Mutating a nanobody against a Burkholderiales acetaldehyde dehydrogenase

The surface this nanobody covered on the Burkholderiales acetaldehyde dehydrogenase was a patch of strands and loops with a little helix, where aromatic and methionine side chains lay beside backbone polar groups and an aspartate. All structures here were computed rather than measured, as was every verdict on whether a mutation helped, hurt or preserved binding.

Target: MTSTREAVVATPHALRVIGELQQRHGALMFYQSHGCCDGSTPMCFVQGEMGLNASDVLLGQIGGVPFYASEAQAEYLQATQLVIDVGQGSLGTFSLEDADGLHFKALSRLWPEPEALPEAQPPRG

Starting nanobody: QVKLQQSGGGLVQPGGSLRLSCAASESLSGLKKWGWYRQAPGNQRELVATILSTDVTKYADSVKGRFTISRDNAKNTVYLQMNNLEPGDTAVYYCNLRVLDPGFNEYEYWGQGTQVTVSS

Backbone model:
């Protein structure tokens, strides 16, 4: 039996907001650009509104929505799990939730129970 | 080299209406966020309204129900319809365009400003 770590996860509140955005806008995508610490802001767009670079990495899915990151951000996150939550207040970004007076936010944490097993999944960037 | 060319504005009596226009000199690729800001003498520039490429809008509380932001993609133009104008709406109005390209570089452009004066 093989266990798989999720590189990105979402809080229950973030999952609810994602579901509401999916109902309003259809298929979505997330993108997080390179940044240090927890200061980076993940952004949510309609799928296809933003092109991806060939070097961008699919980190995983949250709420059924693909979550992409820059190659640099993916390398930074290899030892941690990215947790997506929602804060109150508009940050004035291009992210879809901004119009609802909300903002997605990211927190990196150490893997809760890291386990070294044979890898069957594609390599991460 | 992108220029935002504003038009409209002028002097109007209280209760009157004006429509401001702002056109970009070329079509820009990427996700766009148009905005209108205003600045009265001695005050900080304040947000009036924004509109995203997806037609999601946001308004300052002081203008809700009186002002309407809209856009025409074919003309690369944003509009601000201002109804029931009050003397407190007197200001220089600036249009703003923010663009997010696929590389996540952000670009910001400002129009030259147009005076709106509401006076009896």
């Amino acid at each position: 039996m093989t266990s798989t770590r999720e590189a990105v996860v979402a809080t229950p509140h973030a999952l609810r907001v994602i579901g509401e955005l999916q109902q309003r806008h259809g298929a979505l995508m997330f993108y997080q650009s390179h940044g240090c610490c927890d200061g980076s802001t993940p952004m949510c767009f309609v799928q296809g509104e933003m092109g991806l670079n060939a070097s961008d990495v699919l980190l995983g899915q949250i709420g059924g929505v693909p979550f992409y990151a820059s190659e640099a951000q993916a390398e930074y996150l290899q030892a941690t799990q990215l947790v997506i939550d929602v804060g109150q207040g508009s940050l004035g970004t291009f992210s879809l939730e901004d119009a609802d007076g909300l903002h997605f936010k990211a927190l990196s944490r150490l893997w809760p129970e890291p386990e070294a097993l044979p890898e069957a999944q594609p390599p991460r960037g | 080299q992108v220029k935002l060319q504003q038009s409209g504005g002028g002097l109007v009596q209280p209760g009157g209406s004006l429509r401001l226009s702002c056109a970009a000199s070329e079509s820009l690729s990427g996700l766009k966020k148009w905005g209108w800001y205003r600045q009265a003498p001695g005050n900080q520039r304040e947000l009036v309204a924004t509109i995203l490429s997806t037609d999601v809008t946001k308004y300052a509380d002081s203008v809700k129900g009186r002002f309407t932001i809209s856009r025409d993609n074919a003309k690369n133009t944003v509009y601000l319809q201002m109804n029931n104008l009050e003397p407190g709406d007197t200001a220089v109005y600036y249009c703003n365009l923010r663009v997010l390209d696929p590389g996540f570089n952000e670009y910001e452009y400002w129009g030259q400003g147009t005076q709106v004066t509401v006076s009896s």

Numbering runs sequentially along each chain, with no antibody scheme. Mutations are always on the binder, and each mutant was built from and compared with the incumbent, the best design up to that point.

1. L52K+V99P changed one residue in CDR2 and one in CDR3, both of which only grazed target F94. As a result, much predicted affinity was lost, and the mutant could not be placed reliably. A charge near a greasy patch or a proline distorting CDR3 could have been responsible, but the two were not separated.

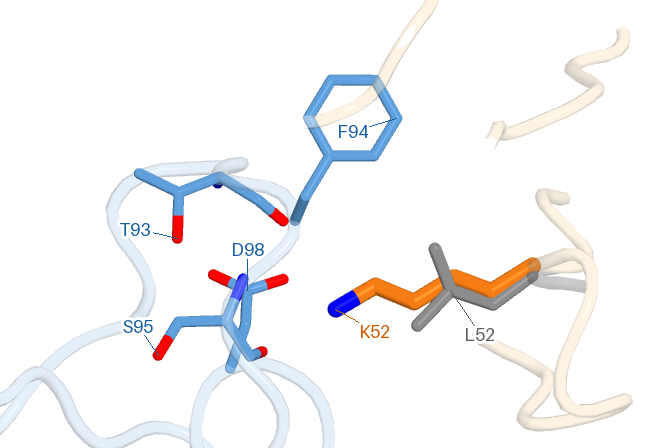
L52K overlaid on the earlier pose near target F94 and D98, with the old side chain gray, the new one orange and target residues blue. In every panel, a dashed line is a polar contact in that particular model; the discussion ignores those that don't recur across predictions.

2. F104G removed a CDR3 ring that rested on target Y31, M43, F45 and M50. Where this mutation was made, modelled affinity slipped, and no convincing pose emerged. In this version of the loop, apparently nothing made up for the lost hydrophobic packing.

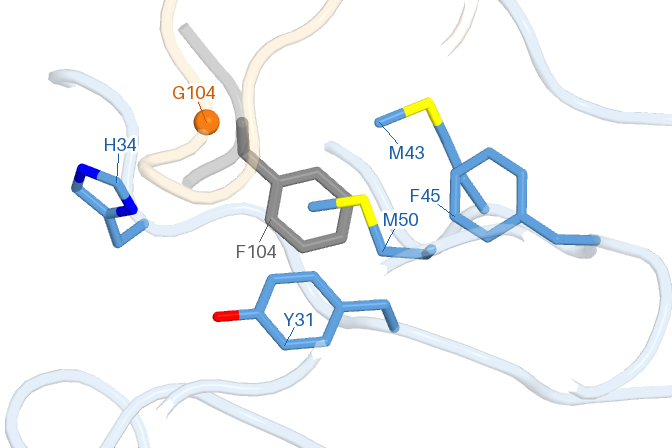
F104G with target Y31, M43, F45 and M50.

3. L100V shortened a CDR3 leucine nestled against target F45, M50 and F94. Per the model, it probably lowered affinity a great deal, and the binding geometry became uncertain. Valine is still hydrophobic, but it likely lacked the reach to fill that cluster.

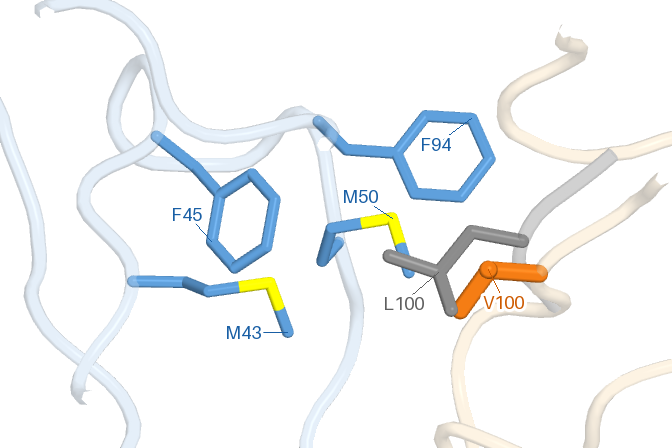
L100V with target M43, F45, M50 and F94.

4. L31Q+F104V altered the CDR1 leucine lying on target F45, M50 and F94, along with the CDR3 ring on target Y31, M43, F45 and M50. Predicted binding was far down against the incumbent, with no dependable pose. One hydrophobic contact turned polar while another shrank, and either could have done the damage.

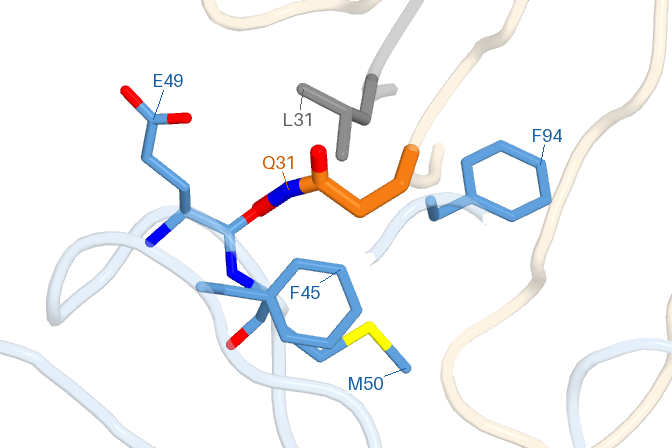
L31Q with target F45, E49, M50 and F94.

5. L100I swapped the leucine on target F45, M50 and F94 for its isomer. This variant was predicted to bind worse and had no trustworthy pose. Isoleucine matches leucine in size but, like valine, branches next to the backbone, so shape seemed to matter here beyond simple greasiness.

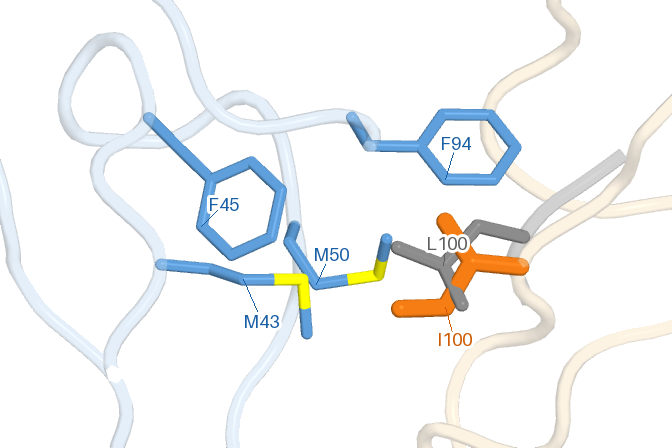
L100I with target M43, F45, M50 and F94.

6. T54V replaced a hydroxyl with a methyl on a CDR2 residue that just brushed target E49. As a result, computed affinity was gained, and this mutant became the incumbent. The valine still only brushed E49, so the contacts did not explain the gain, although later models showed it packed against target V46 and E49.

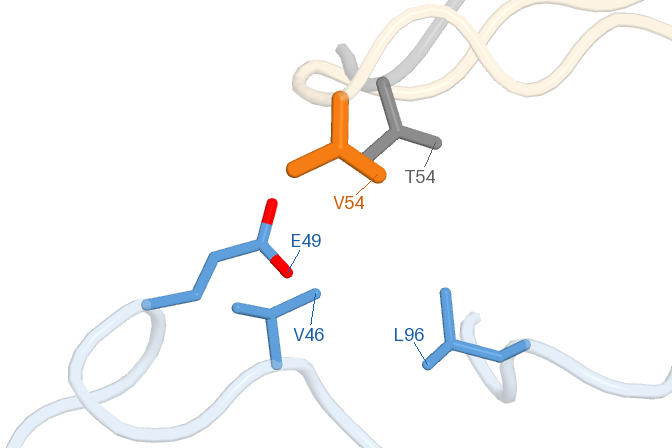
T54V with target V46, E49 and L96.

7. F104G+N105G put two glycines into CDR3, where F104 now lay on target Y31, M43 and M50 and N105 had no consistent contact. With both made, predicted affinity climbed, and the pair was kept alongside T54V. G104 only skimmed target S33 and binder L31 lost target M50, but binder P102 settled onto target G51. Perhaps the more flexible loop found a new seat. F104G alone had hurt the starting design, so its effect seemed to depend on N105G, T54V or both.

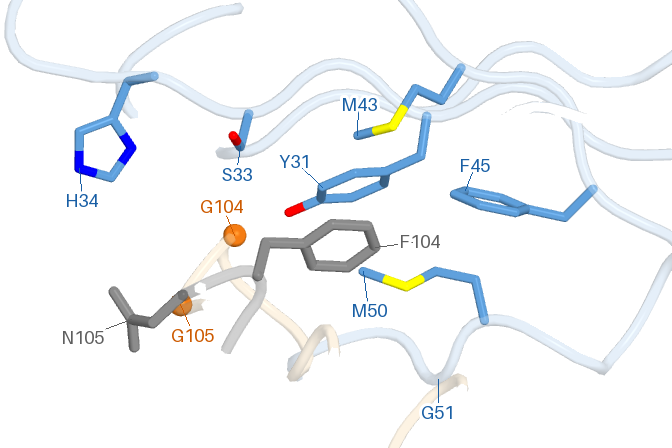
F104G+N105G with target Y31, S33, M43, M50 and G51.

8. G103D added an acidic side chain to a CDR3 glycine in light contact with target Y31, S33, M50 and N53. Per the model, it probably lowered affinity, even though the aspartate formed a hydrogen bond to target N53. That bond may not have paid for the loss of glycine's compactness and backbone freedom.

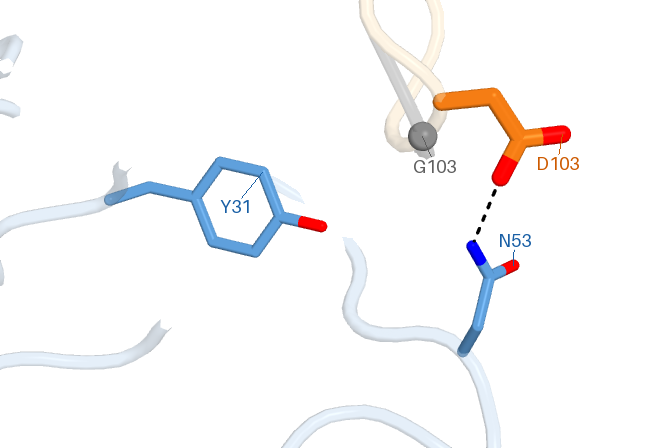
G103D with target Y31 and N53.

9. K33F+D101Y introduced two aromatics. In CDR1, K33 had hydrogen-bonded to the backbone of target G92 and T93, leaned on F94 and formed a salt bridge with D98, while D101 in CDR3 hardly touched target M50. Modelled binding fell far below the incumbent's. F33 packed on target F45 and F94, and Y101 remained marginal. Binder L31 traded target F94 for M50, and binder V56 and P102 picked up target L96 and N53, respectively. Losing the lysine's polar network was the likeliest cause, though K33F was not tested alone.

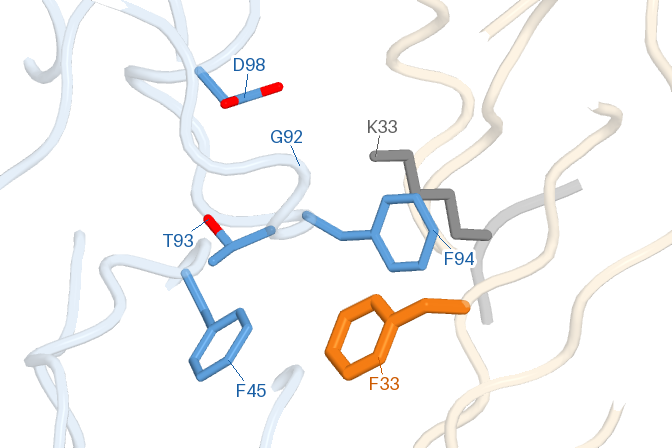
K33F with target F45, G92, T93, F94 and D98.

10. L31I+V54S changed the leucine then touching target F45, E49 and F94, and the valine against target V46 and E49. The variant probably bound much worse, as the model could not settle on a pose. Isoleucine's branching may have fitted poorly, or serine may have given up useful nonpolar contact.

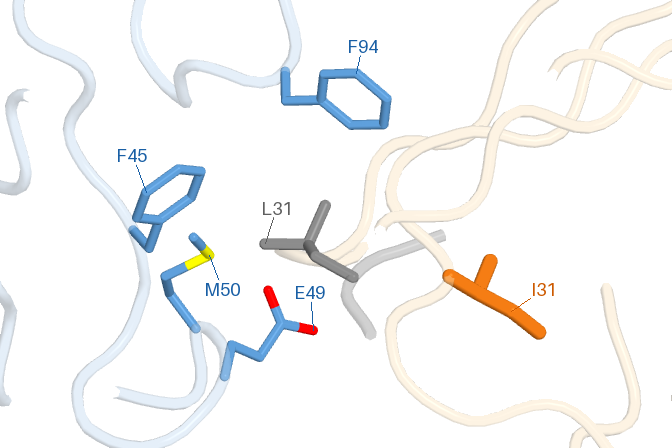
L31I overlaid on the earlier pose, with target F45, E49, M50 and F94.

11. G103R placed a long, positive side chain on the glycine that skimmed target Y31, S33, M50 and N53. As a result, predicted affinity dropped sharply. The arginine kept only a faint contact with target N53. With both charges disfavored, the trouble plausibly lay in having a side chain there at all.

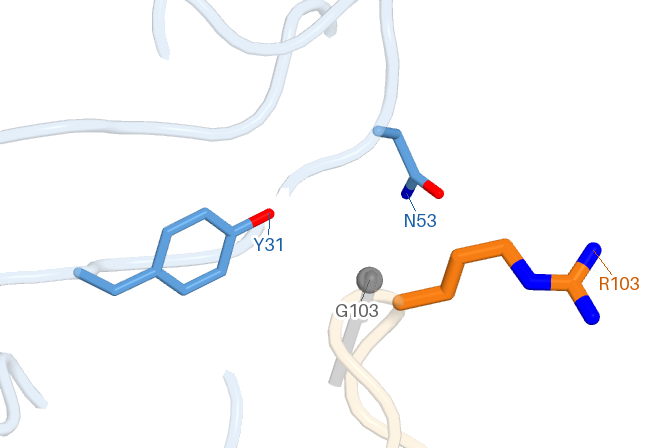
G103R with target Y31 and N53.

12. P102S replaced the CDR3 proline resting on target G51. Where this mutation was made, computed affinity was roughly preserved, and the incumbent kept its proline. Serine held the G51 contact and hydrogen-bonded to target N53 through both backbone and side chain. Those bonds may merely have offset the loss of proline's rigidity.

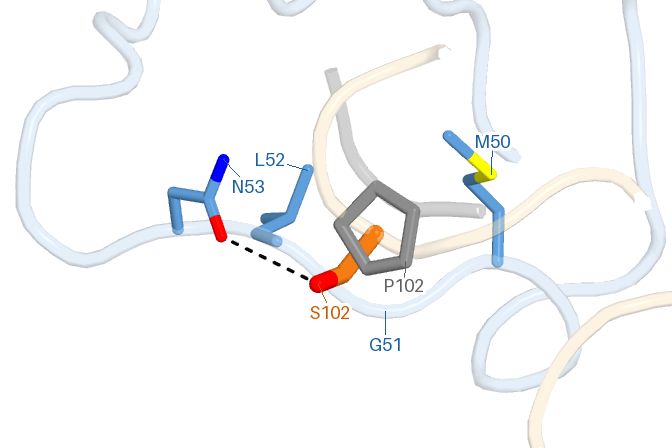
P102S with target M50, G51, L52 and N53.

13. L31Y enlarged the CDR1 residue lying against target F45, E49 and F94. Per the model, it probably boosted affinity, and this mutant took over as incumbent. The tyrosine touched the same residues, so the gain presumably came from a better fit, with a broad ring against the phenylalanines and a hydroxyl compatible with the nearby glutamate.

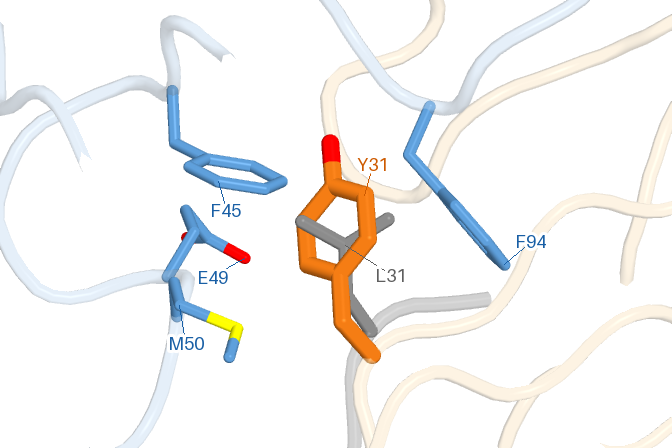
L31Y with target F45, E49, M50 and F94.

14. G103I put a branched hydrophobe on the glycine, whose backbone by now hydrogen-bonded to target Y31. Predicted binding was down against the incumbent. The hydrogen bond disappeared, and isoleucine only grazed target N53. As with aspartate and arginine, a side chain probably kept the loop from lying close to the target.

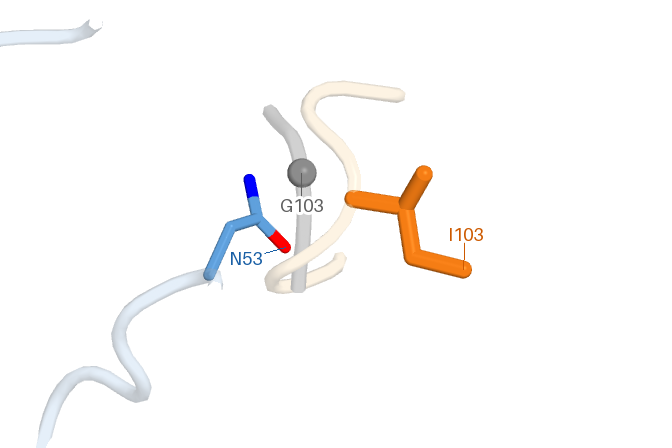
G103I with target N53, the old binder overlaid on the new pose.

15. Y31R+K33P replaced the binder tyrosine on target F45, E49 and F94, and the lysine that engaged target G92, T93, F94 and D98. This variant was predicted to bind far worse, and no credible pose remained. Arginine brought charge to an aromatic patch, and proline could make none of the lysine's polar contacts, but the blame could not be divided.

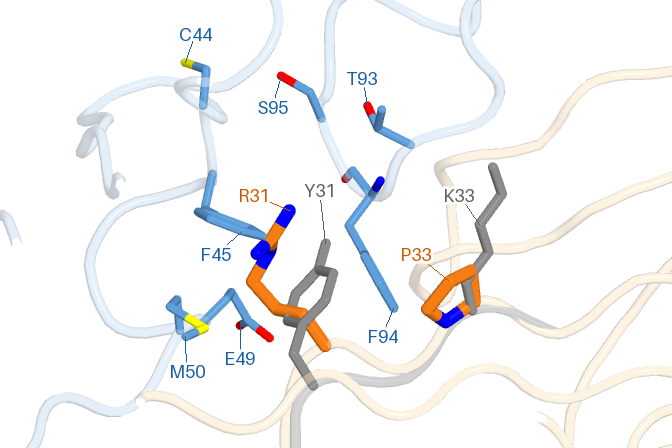
Y31R+K33P overlaid on the earlier pose, with target F45, E49, T93 and F94.

The best design overall carried L31Y+T54V+F104G+N105G. It was predicted to bind far better than the start, although its modelled interface was only moderately certain.

Final nanobody: QVKLQQSGGGLVQPGGSLRLSCAASESLSGYKKWGWYRQAPGNQRELVATILSVDVTKYADSVKGRFTISRDNAKNTVYLQMNNLEPGDTAVYYCNLRVLDPGGGEYEYWGQGTQVTVSS

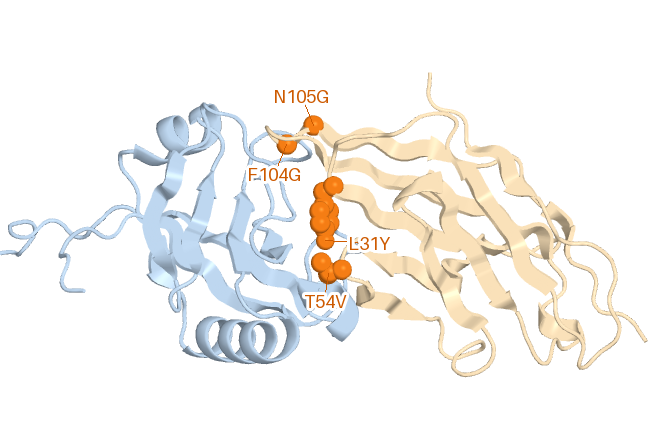
The final complex, with the target pale blue, the binder pale orange and side chains that differ from the start as orange spheres.

For this target, the predictions favored covering the hydrophobic patch around F45, M50 and F94 with well-shaped side chains: tyrosine at binder position 31 and leucine at 100. Valine at 54 suited the edge by target V46 and E49, and binder L52 and E106 added packing on target L96 and on C36 and F94, respectively.

The polar anchors were basic. Binder K33 and R98 hydrogen-bonded to the target backbone at G92, K58 reached target S90, and both lysines paired with target D98. K58 and R98 were never mutated, so their importance rested on modelled contacts alone.

At the CDR3 tip, the predictions favored proline or serine at 102 and glycine at 103, with glycines at 104 and 105 helping as a pair in the T54V background. They argued against valine or isoleucine at 100, charged or bulky residues at 103 and, less directly, giving up K33. A new hydrogen bond to target N53 was not enough by itself to improve predicted binding.